User: What surface of the target does this nanobody cover? The target is a BioF2-like acetyltransferase domain-containing protein from Nitrobacteraceae.

Target: MPSGKIAEILCGEIVTLARSCRAQLIVLKEFPARYRPVLDCFVRRGFARAPSMPMTALNIEHDDFDAYMQNALPRSARWQLRKKFKATDGEAIALTVTDDARDAVDEIYPLYLQVFDRSKFRFEKLTADYLRRLGSDMKDKVRFFIWRRGGKVIAFSLCMVEGDSLFWEYVGLDYGVALDLHLYYYTIRDMMNWAIANGYRWLRSTGLSYEPKFRMRHDLDPLDLYVRLRSPLPNAIFRLLLPWIVPARYDKTLRKFANYREVW

Starting nanobody: QVQLVESGGGLVQAGGSLRLSCAASGFTSGIRLMNWFRRAPGKEREFVAAIFPKSGMIFYTDSVQGRFTISRDHAKNTVSLQMNSLRPEDTAVYYCAARASLGGRRFEYWGQGTRVTVSA

Predicted structure:
Amino acid sequence: MPSGKIAEILCGEIVTLARSCRAQLIVLKEFPARYRPVLDCFVRRGFARAPSMPMTALNIEHDDFDAYMQNALPRSARWQLRKKFKATDGEAIALTVTDDARDAVDEIYPLYLQVFDRSKFRFEKLTADYLRRLGSDMKDKVRFFIWRRGGKVIAFSLCMVEGDSLFWEYVGLDYGVALDLHLYYYTIRDMMNWAIANGYRWLRSTGLSYEPKFRMRHDLDPLDLYVRLRSPLPNAIFRLLLPWIVPARYDKTLRKFANYREVW
Amino acid sequence: QVQLVESGGGLVQAGGSLRLSCAASGFTSGIRLMNWFRRAPGKEREFVAAIFPKSGMIFYTDSVQGRFTISRDHAKNTVSLQMNSLRPEDTAVYYCAARASLGGRRFEYWGQGTRVTVSA
């Protein structure tokens, strides 16, 4: 069945379901922008399309992270990163990459919470049990990156693999040392080199910390929301107002990205 | 002109050791990344180990961490994979791969593979 026909069936069934539940608001979220032609049926059914906070993507065009810095980054950014890494490389930090973090969950979950609690968008909070079950339920897709110094976990990343992409889903940092050790950038370096070694062509990530990703020449990977109110007149007003109330309009860092217009 | 030749495969009992070698010719100064991959019967090729010669950075897949050691032998211009505590699950054809950059262009080379069989 063509994907356009599937989308039309889903659109009809979702509206029917919302009526049976007497829902006043329908929100469909987190659709990659490449689906806009296929999901246009929602717009024809009165949904407003608006951006959510975009993901980011980095095309891995170079054979190692040093080649990336040399050829893709401005001189000042290159110099700053090399200085940071030189300082951190002396700290004897060990990286383990595993598809099963069950033995480490009690160590990594507190680091997740440190990042989560500092986030402005604390909508969805993972549980420690969720992290334990990923290794048993999604072993072929999940990759846990765990950084240790002197046996102590100081950072982790939860990633997923699909096709030629490494998806950076969650991060945990020990903020007692993260700034001094430049862990945010250090972890990106190690993940990129791991992705290169494993043959991945893309590092994709969620919409957290846009400034470092802009500095590292990531592109935006836009995501859409489709929203509809039950009542036609309030919905029509809402469709006019929604572009002006979405957070993506007011993030000054997003505007720096070369493909910012694709968000909209 | 550029060749990768694997050697060192064979039959070994579980718990035993093998050392794979990958002789690189034509790469005198251009190798940026050297990998070992393996393909078990009926499975897709999977990553085993990698070394970045310039930085010395090394990666292993989780199932071989602590058992396998990748190294480079500068005197013989070879990259080796020391495989210890072998398990029947390690049975596969092991491939050496290299990436080199010349004139800004990326090149990827593969060996023909060497068979490793680990008996219970």

Reply: It covers a helix bearing target N193, W194, I196 and A197, a strand with L95 and T98, and an acidic loop containing E61, D63 and D64. All structures and binding outcomes here are computed, not measured. Numbering runs sequentially along each chain, following no antibody scheme.

User: In the first round, is F59H+S101Y likely to strengthen binding?

Reply: No, it probably weakens it greatly. In the baseline, F59 in CDR2 rests against target L95, N193 and W194, while S101 in CDR3 grazes target D63. The variant has no reliable placement. Histidine may be too polar for that patch, or tyrosine too bulky beside the loop.

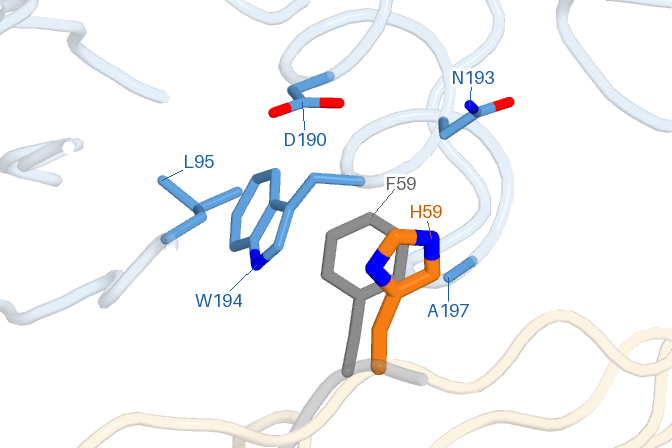
F59H near target L95, N193 and W194, with the old side chain gray, the new one orange and target residues blue. The close-ups each come from a single predicted structure, whose polar contacts are dashed; the discussion ignores those that don't recur across predictions.

User: Is R99S+R106K neutral as far as binding goes?

Reply: No, it is predicted to be very detrimental. Binder R106 lies against target E61 and D63, and binder R99 only brushes target D63, I196 and G199. No convincing complex emerges after the swaps. Lysine keeps the charge, so arginine's flat guanidinium group may matter, though neither swap is isolated.

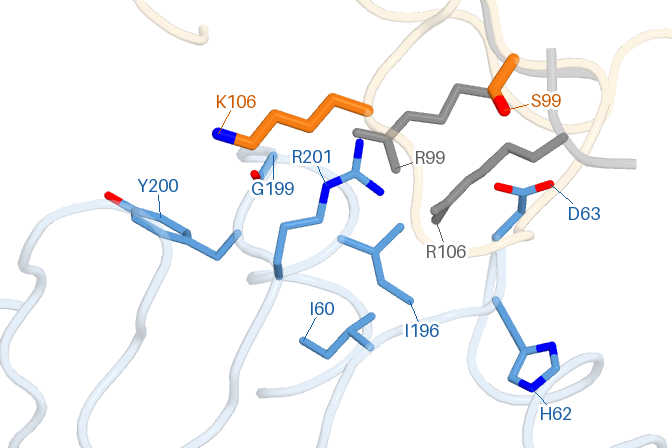
R99S+R106K laid onto the earlier pose, near target I60, D63 and I196.

User: Does F59V+R106Y bind more tightly than the baseline?

Reply: No, predicted binding is far weaker, with no dependable pose. Valine probably cannot span target L95, N193 and W194 as phenylalanine does, and tyrosine removes a positive charge beside the target's acidic loop.

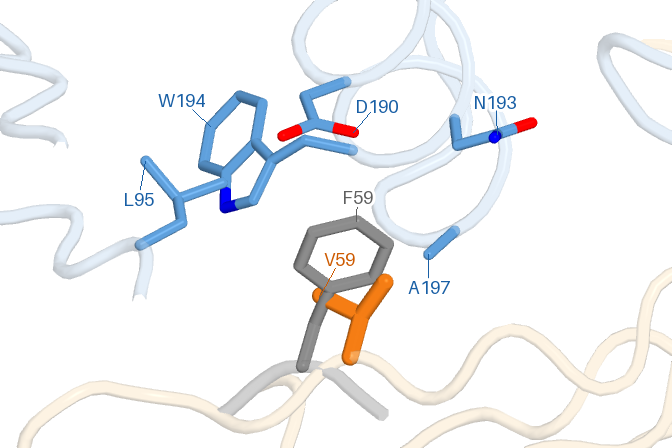
F59V beside target L95, N193 and W194.

User: Should I expect K54S+S55P+A100V to boost binding?

Reply: No, expect a steep decline. Binder K54 forms a salt bridge with target D66, binder S55 has no lasting contact, and binder A100 skims target D63. The variant's placement is uncertain. Serine cannot keep the bridge, and proline may distort CDR2.

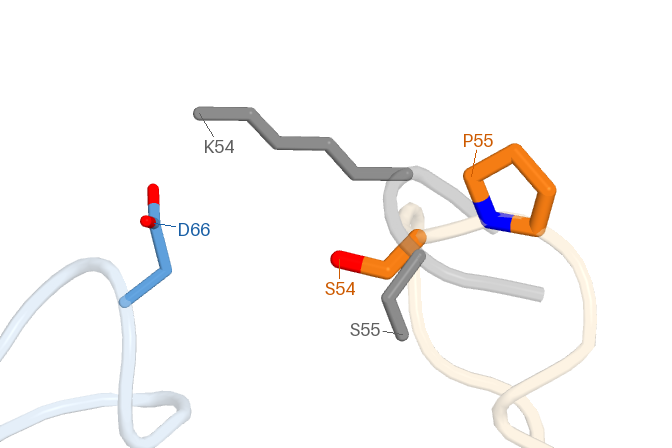
K54S+S55P near target D66.

User: Is S101E+R106E likely to strengthen binding?

Reply: No, it probably weakens it. Both original residues sit by target D63, and binder R106 also meets target E61. The new contacts cannot be assigned, but adding glutamates beside an acidic loop plausibly causes repulsion.

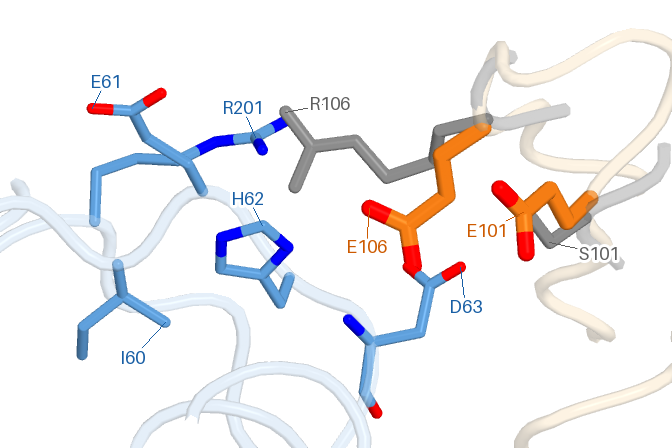
S101E+R106E laid onto the earlier pose, near target E61 and D63.

User: Is L33F+F52D+M57L a neutral change?

Reply: No, it is computed to be strongly detrimental. Binder F52 sits against target D64, N193, I196 and A197, flanked by binder L33 on I196 and binder M57 on N193. The variant finds no clear position. Aspartate replaces a broad nonpolar ring with negative charge near target D64, a likely cost, though the other swaps may contribute.

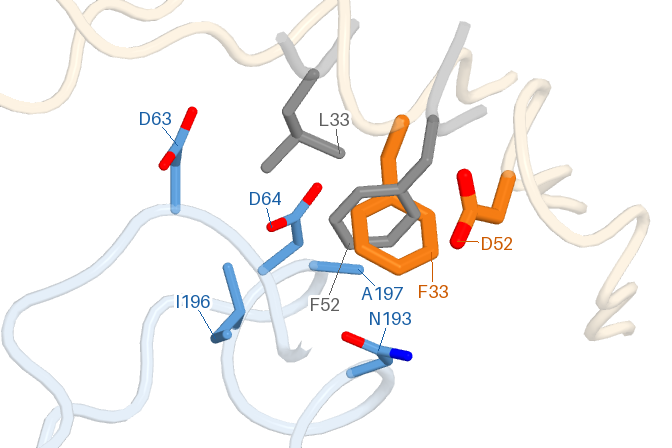
L33F+F52D near target D64, N193, I196 and A197.

User: Does F52L+F59L bind more tightly than the baseline?

Reply: No, predicted binding is essentially unchanged, so the starting design remains the baseline. Binder L52 keeps target D64, N193 and A197 but loses I196, while binder L59 only grazes the helix. The pose shifts: binder R32, P53 and K54 gain contacts with target D63 or D64, while the bridge to target D66 and a hydrogen bond to target T98 disappear. Leucine's hydrophobicity and the new contacts may offset the lost rings.

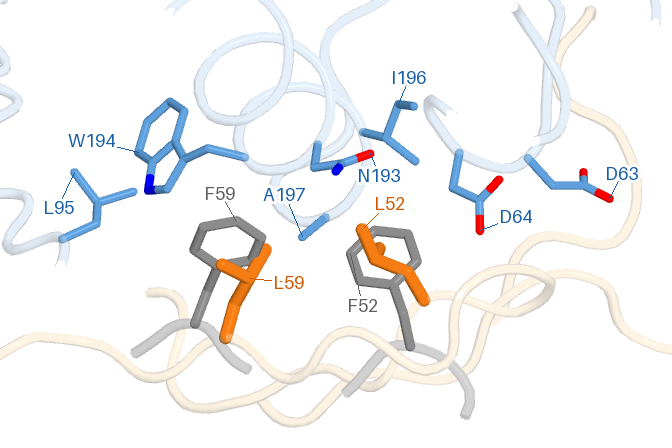
F52L+F59L near target D64, N193, W194 and A197.

User: Should I expect R32S+R99G+A100V to boost binding?

Reply: Yes, a boost is likely, and this becomes the baseline. Binder S32 still meets target D63 but lacks arginine's salt bridge to target D64. Binder positions 99 and 100 give up their faint contacts, and binder R106 moves its packing from target D63 to I196. CDR3 may settle more favorably, but no single swap can take the credit.

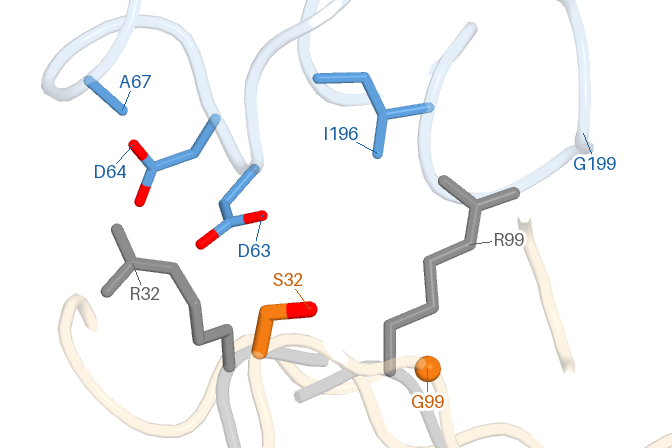
R32S+R99G near target D63, D64 and I196.

User: Is F52H+G104E likely to strengthen binding?

Reply: No, it probably weakens it severely, leaving no trustworthy pose. Histidine brings polarity where binder F52 covers target I196 and A197. Binder G104 lightly touches target E61, so a glutamate there may also be repelled.

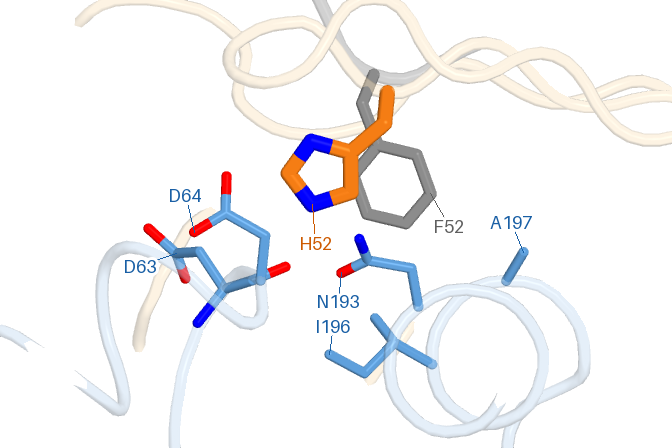
F52H laid onto the earlier pose, near target D64, I196 and A197.

User: Is F52N+S101T neutral for binding?

Reply: No, a large loss is predicted. In this baseline, binder S101 hydrogen-bonds to target D63 and binder F52 still covers the helix. The variant cannot be placed with confidence. Threonine may disturb that bond, but the rounds so far suggest that position 52 needs a hydrophobic side chain, which asparagine lacks.

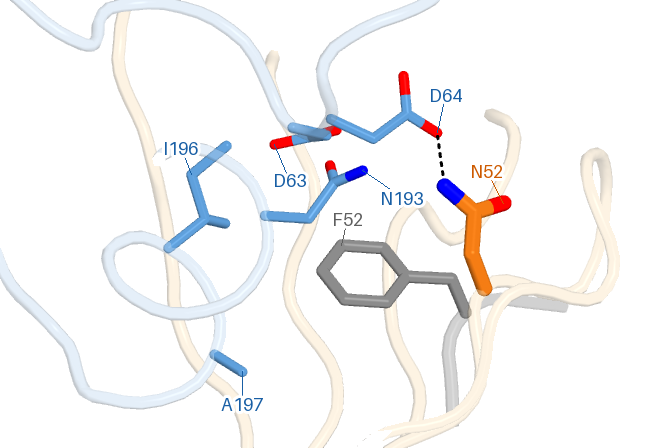
F52N beside target N193, I196 and A197.

User: Does S32R+F107Y bind more tightly than the baseline?

Reply: Yes, it is predicted to bind more tightly, and both swaps carry forward. Restored binder R32 keeps the packing on target D63 and adds a salt bridge to it. Binder F107 has no steady contact, whereas Y107 rests on target A197 and hydrogen-bonds to its backbone, presumably through the added hydroxyl. Binder L102 gains packing on target H62, and binder R106 on target I60 and G199. Together these seem to outweigh losses that include hydrogen bonds from binder N35 and S101.

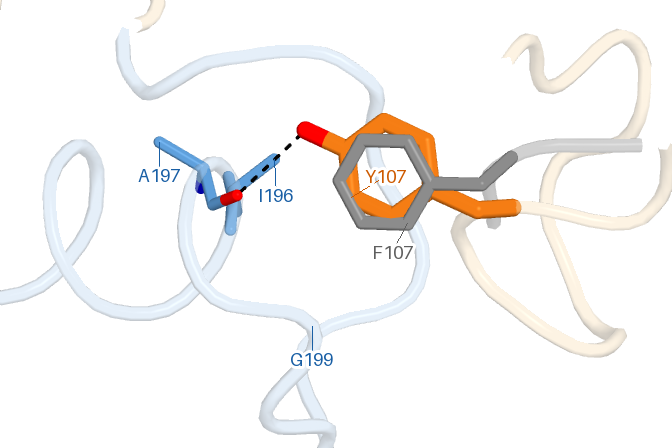
F107Y beside target I196, A197 and G199.

User: Should I expect G103R+G104Q to boost binding?

Reply: Yes, a boost is likely, making this the new baseline. Both glycines merely brush target R201, whereas both replacements make backbone hydrogen bonds with it. Since arginine has no charge attraction to another arginine, the benefit may come from a less flexible CDR3 that holds its backbone in position.

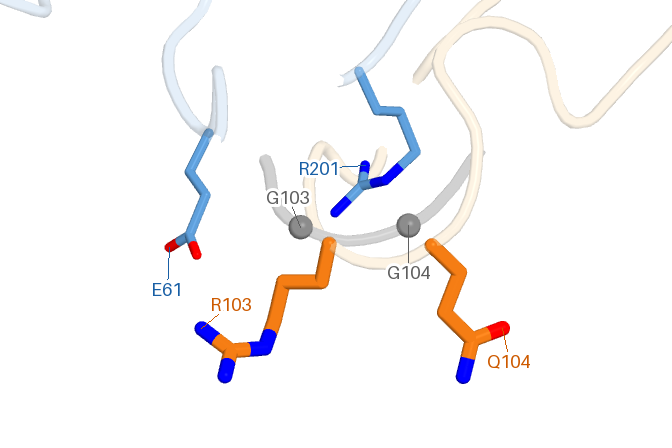
G103R+G104Q near target E61 and R201.

User: Is L33K+R103Y+R106I likely to strengthen binding?

Reply: No, it probably weakens it sharply. In the baseline, binder R106 hydrogen-bonds to the backbone of target I60, H62 and Y200 and lies against I60, I196 and G199. Isoleucine's side chain cannot make those bonds. Lysine puts a charge where binder L33 meets target I196, and tyrosine might disturb binder R103's backbone bond with target R201. With no reliable pose, these remain inferences.

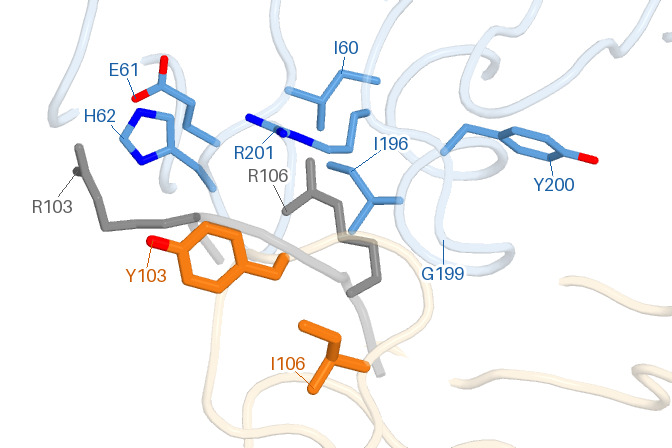
R103Y+R106I near target I60, H62, Y200 and R201.

User: Is L102R+R105D a neutral change?

Reply: No, it is modelled as highly detrimental. Binder L102 rests on target D63, whereas R102 only skims target E61. Binder position 105 loses its light touch on target R201, and binder R106 loses its packing on target G199. These modest contact changes do not fully explain so large a drop.

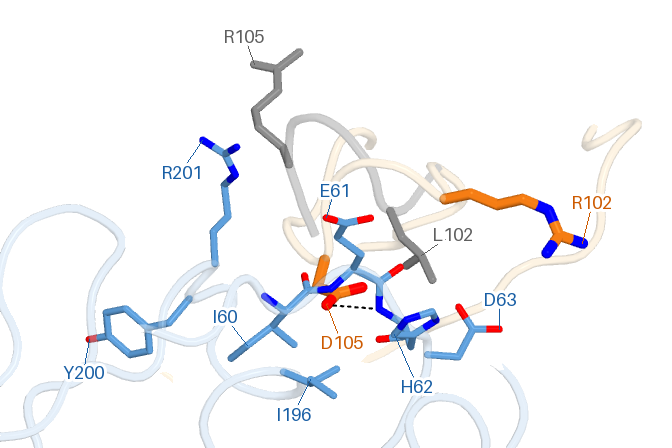
L102R+R105D near target E61, D63 and R201.

User: Which design comes out best overall?

Reply: The one carrying R99G+A100V+G103R+G104Q+F107Y: QVQLVESGGGLVQAGGSLRLSCAASGFTSGIRLMNWFRRAPGKEREFVAAIFPKSGMIFYTDSVQGRFTISRDHAKNTVSLQMNSLRPEDTAVYYCAAGVSLRQRRYEYWGQGTRVTVSA

It is predicted to bind far better than the start, with moderate confidence in the modelled interface.

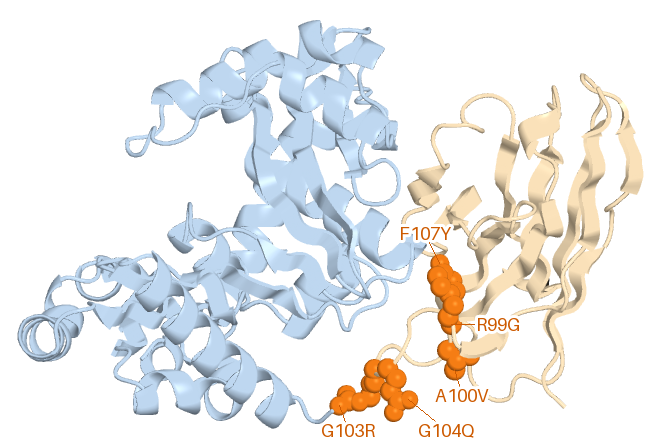
The whole final complex, with the target pale blue, the binder pale orange and side chains that differ from the start as orange spheres.

User: What does this target want from a binder?

Reply: The predictions favor hydrophobic cover over the target's helix, supplied by binder L33, F47, F52, M57 and F59. Paired leucines at 52 and 59 are tolerated without gain. Beside the acidic loop, they favor binder R32 bridging to target D63, binder L102 packing against it, and binder R106 reaching the target backbone. They also favor a CDR3 with G99 and V100, tyrosine at 107 bonding to target A197, and R103 and Q104 making backbone bonds with target R201, although these benefits appear only in combinations.

Avoid polar residues at binder position 52, histidine or valine at 59, replacing R106, and adding acidic side chains to CDR3. Each warning comes from combined swaps, so the individual costs remain uncertain.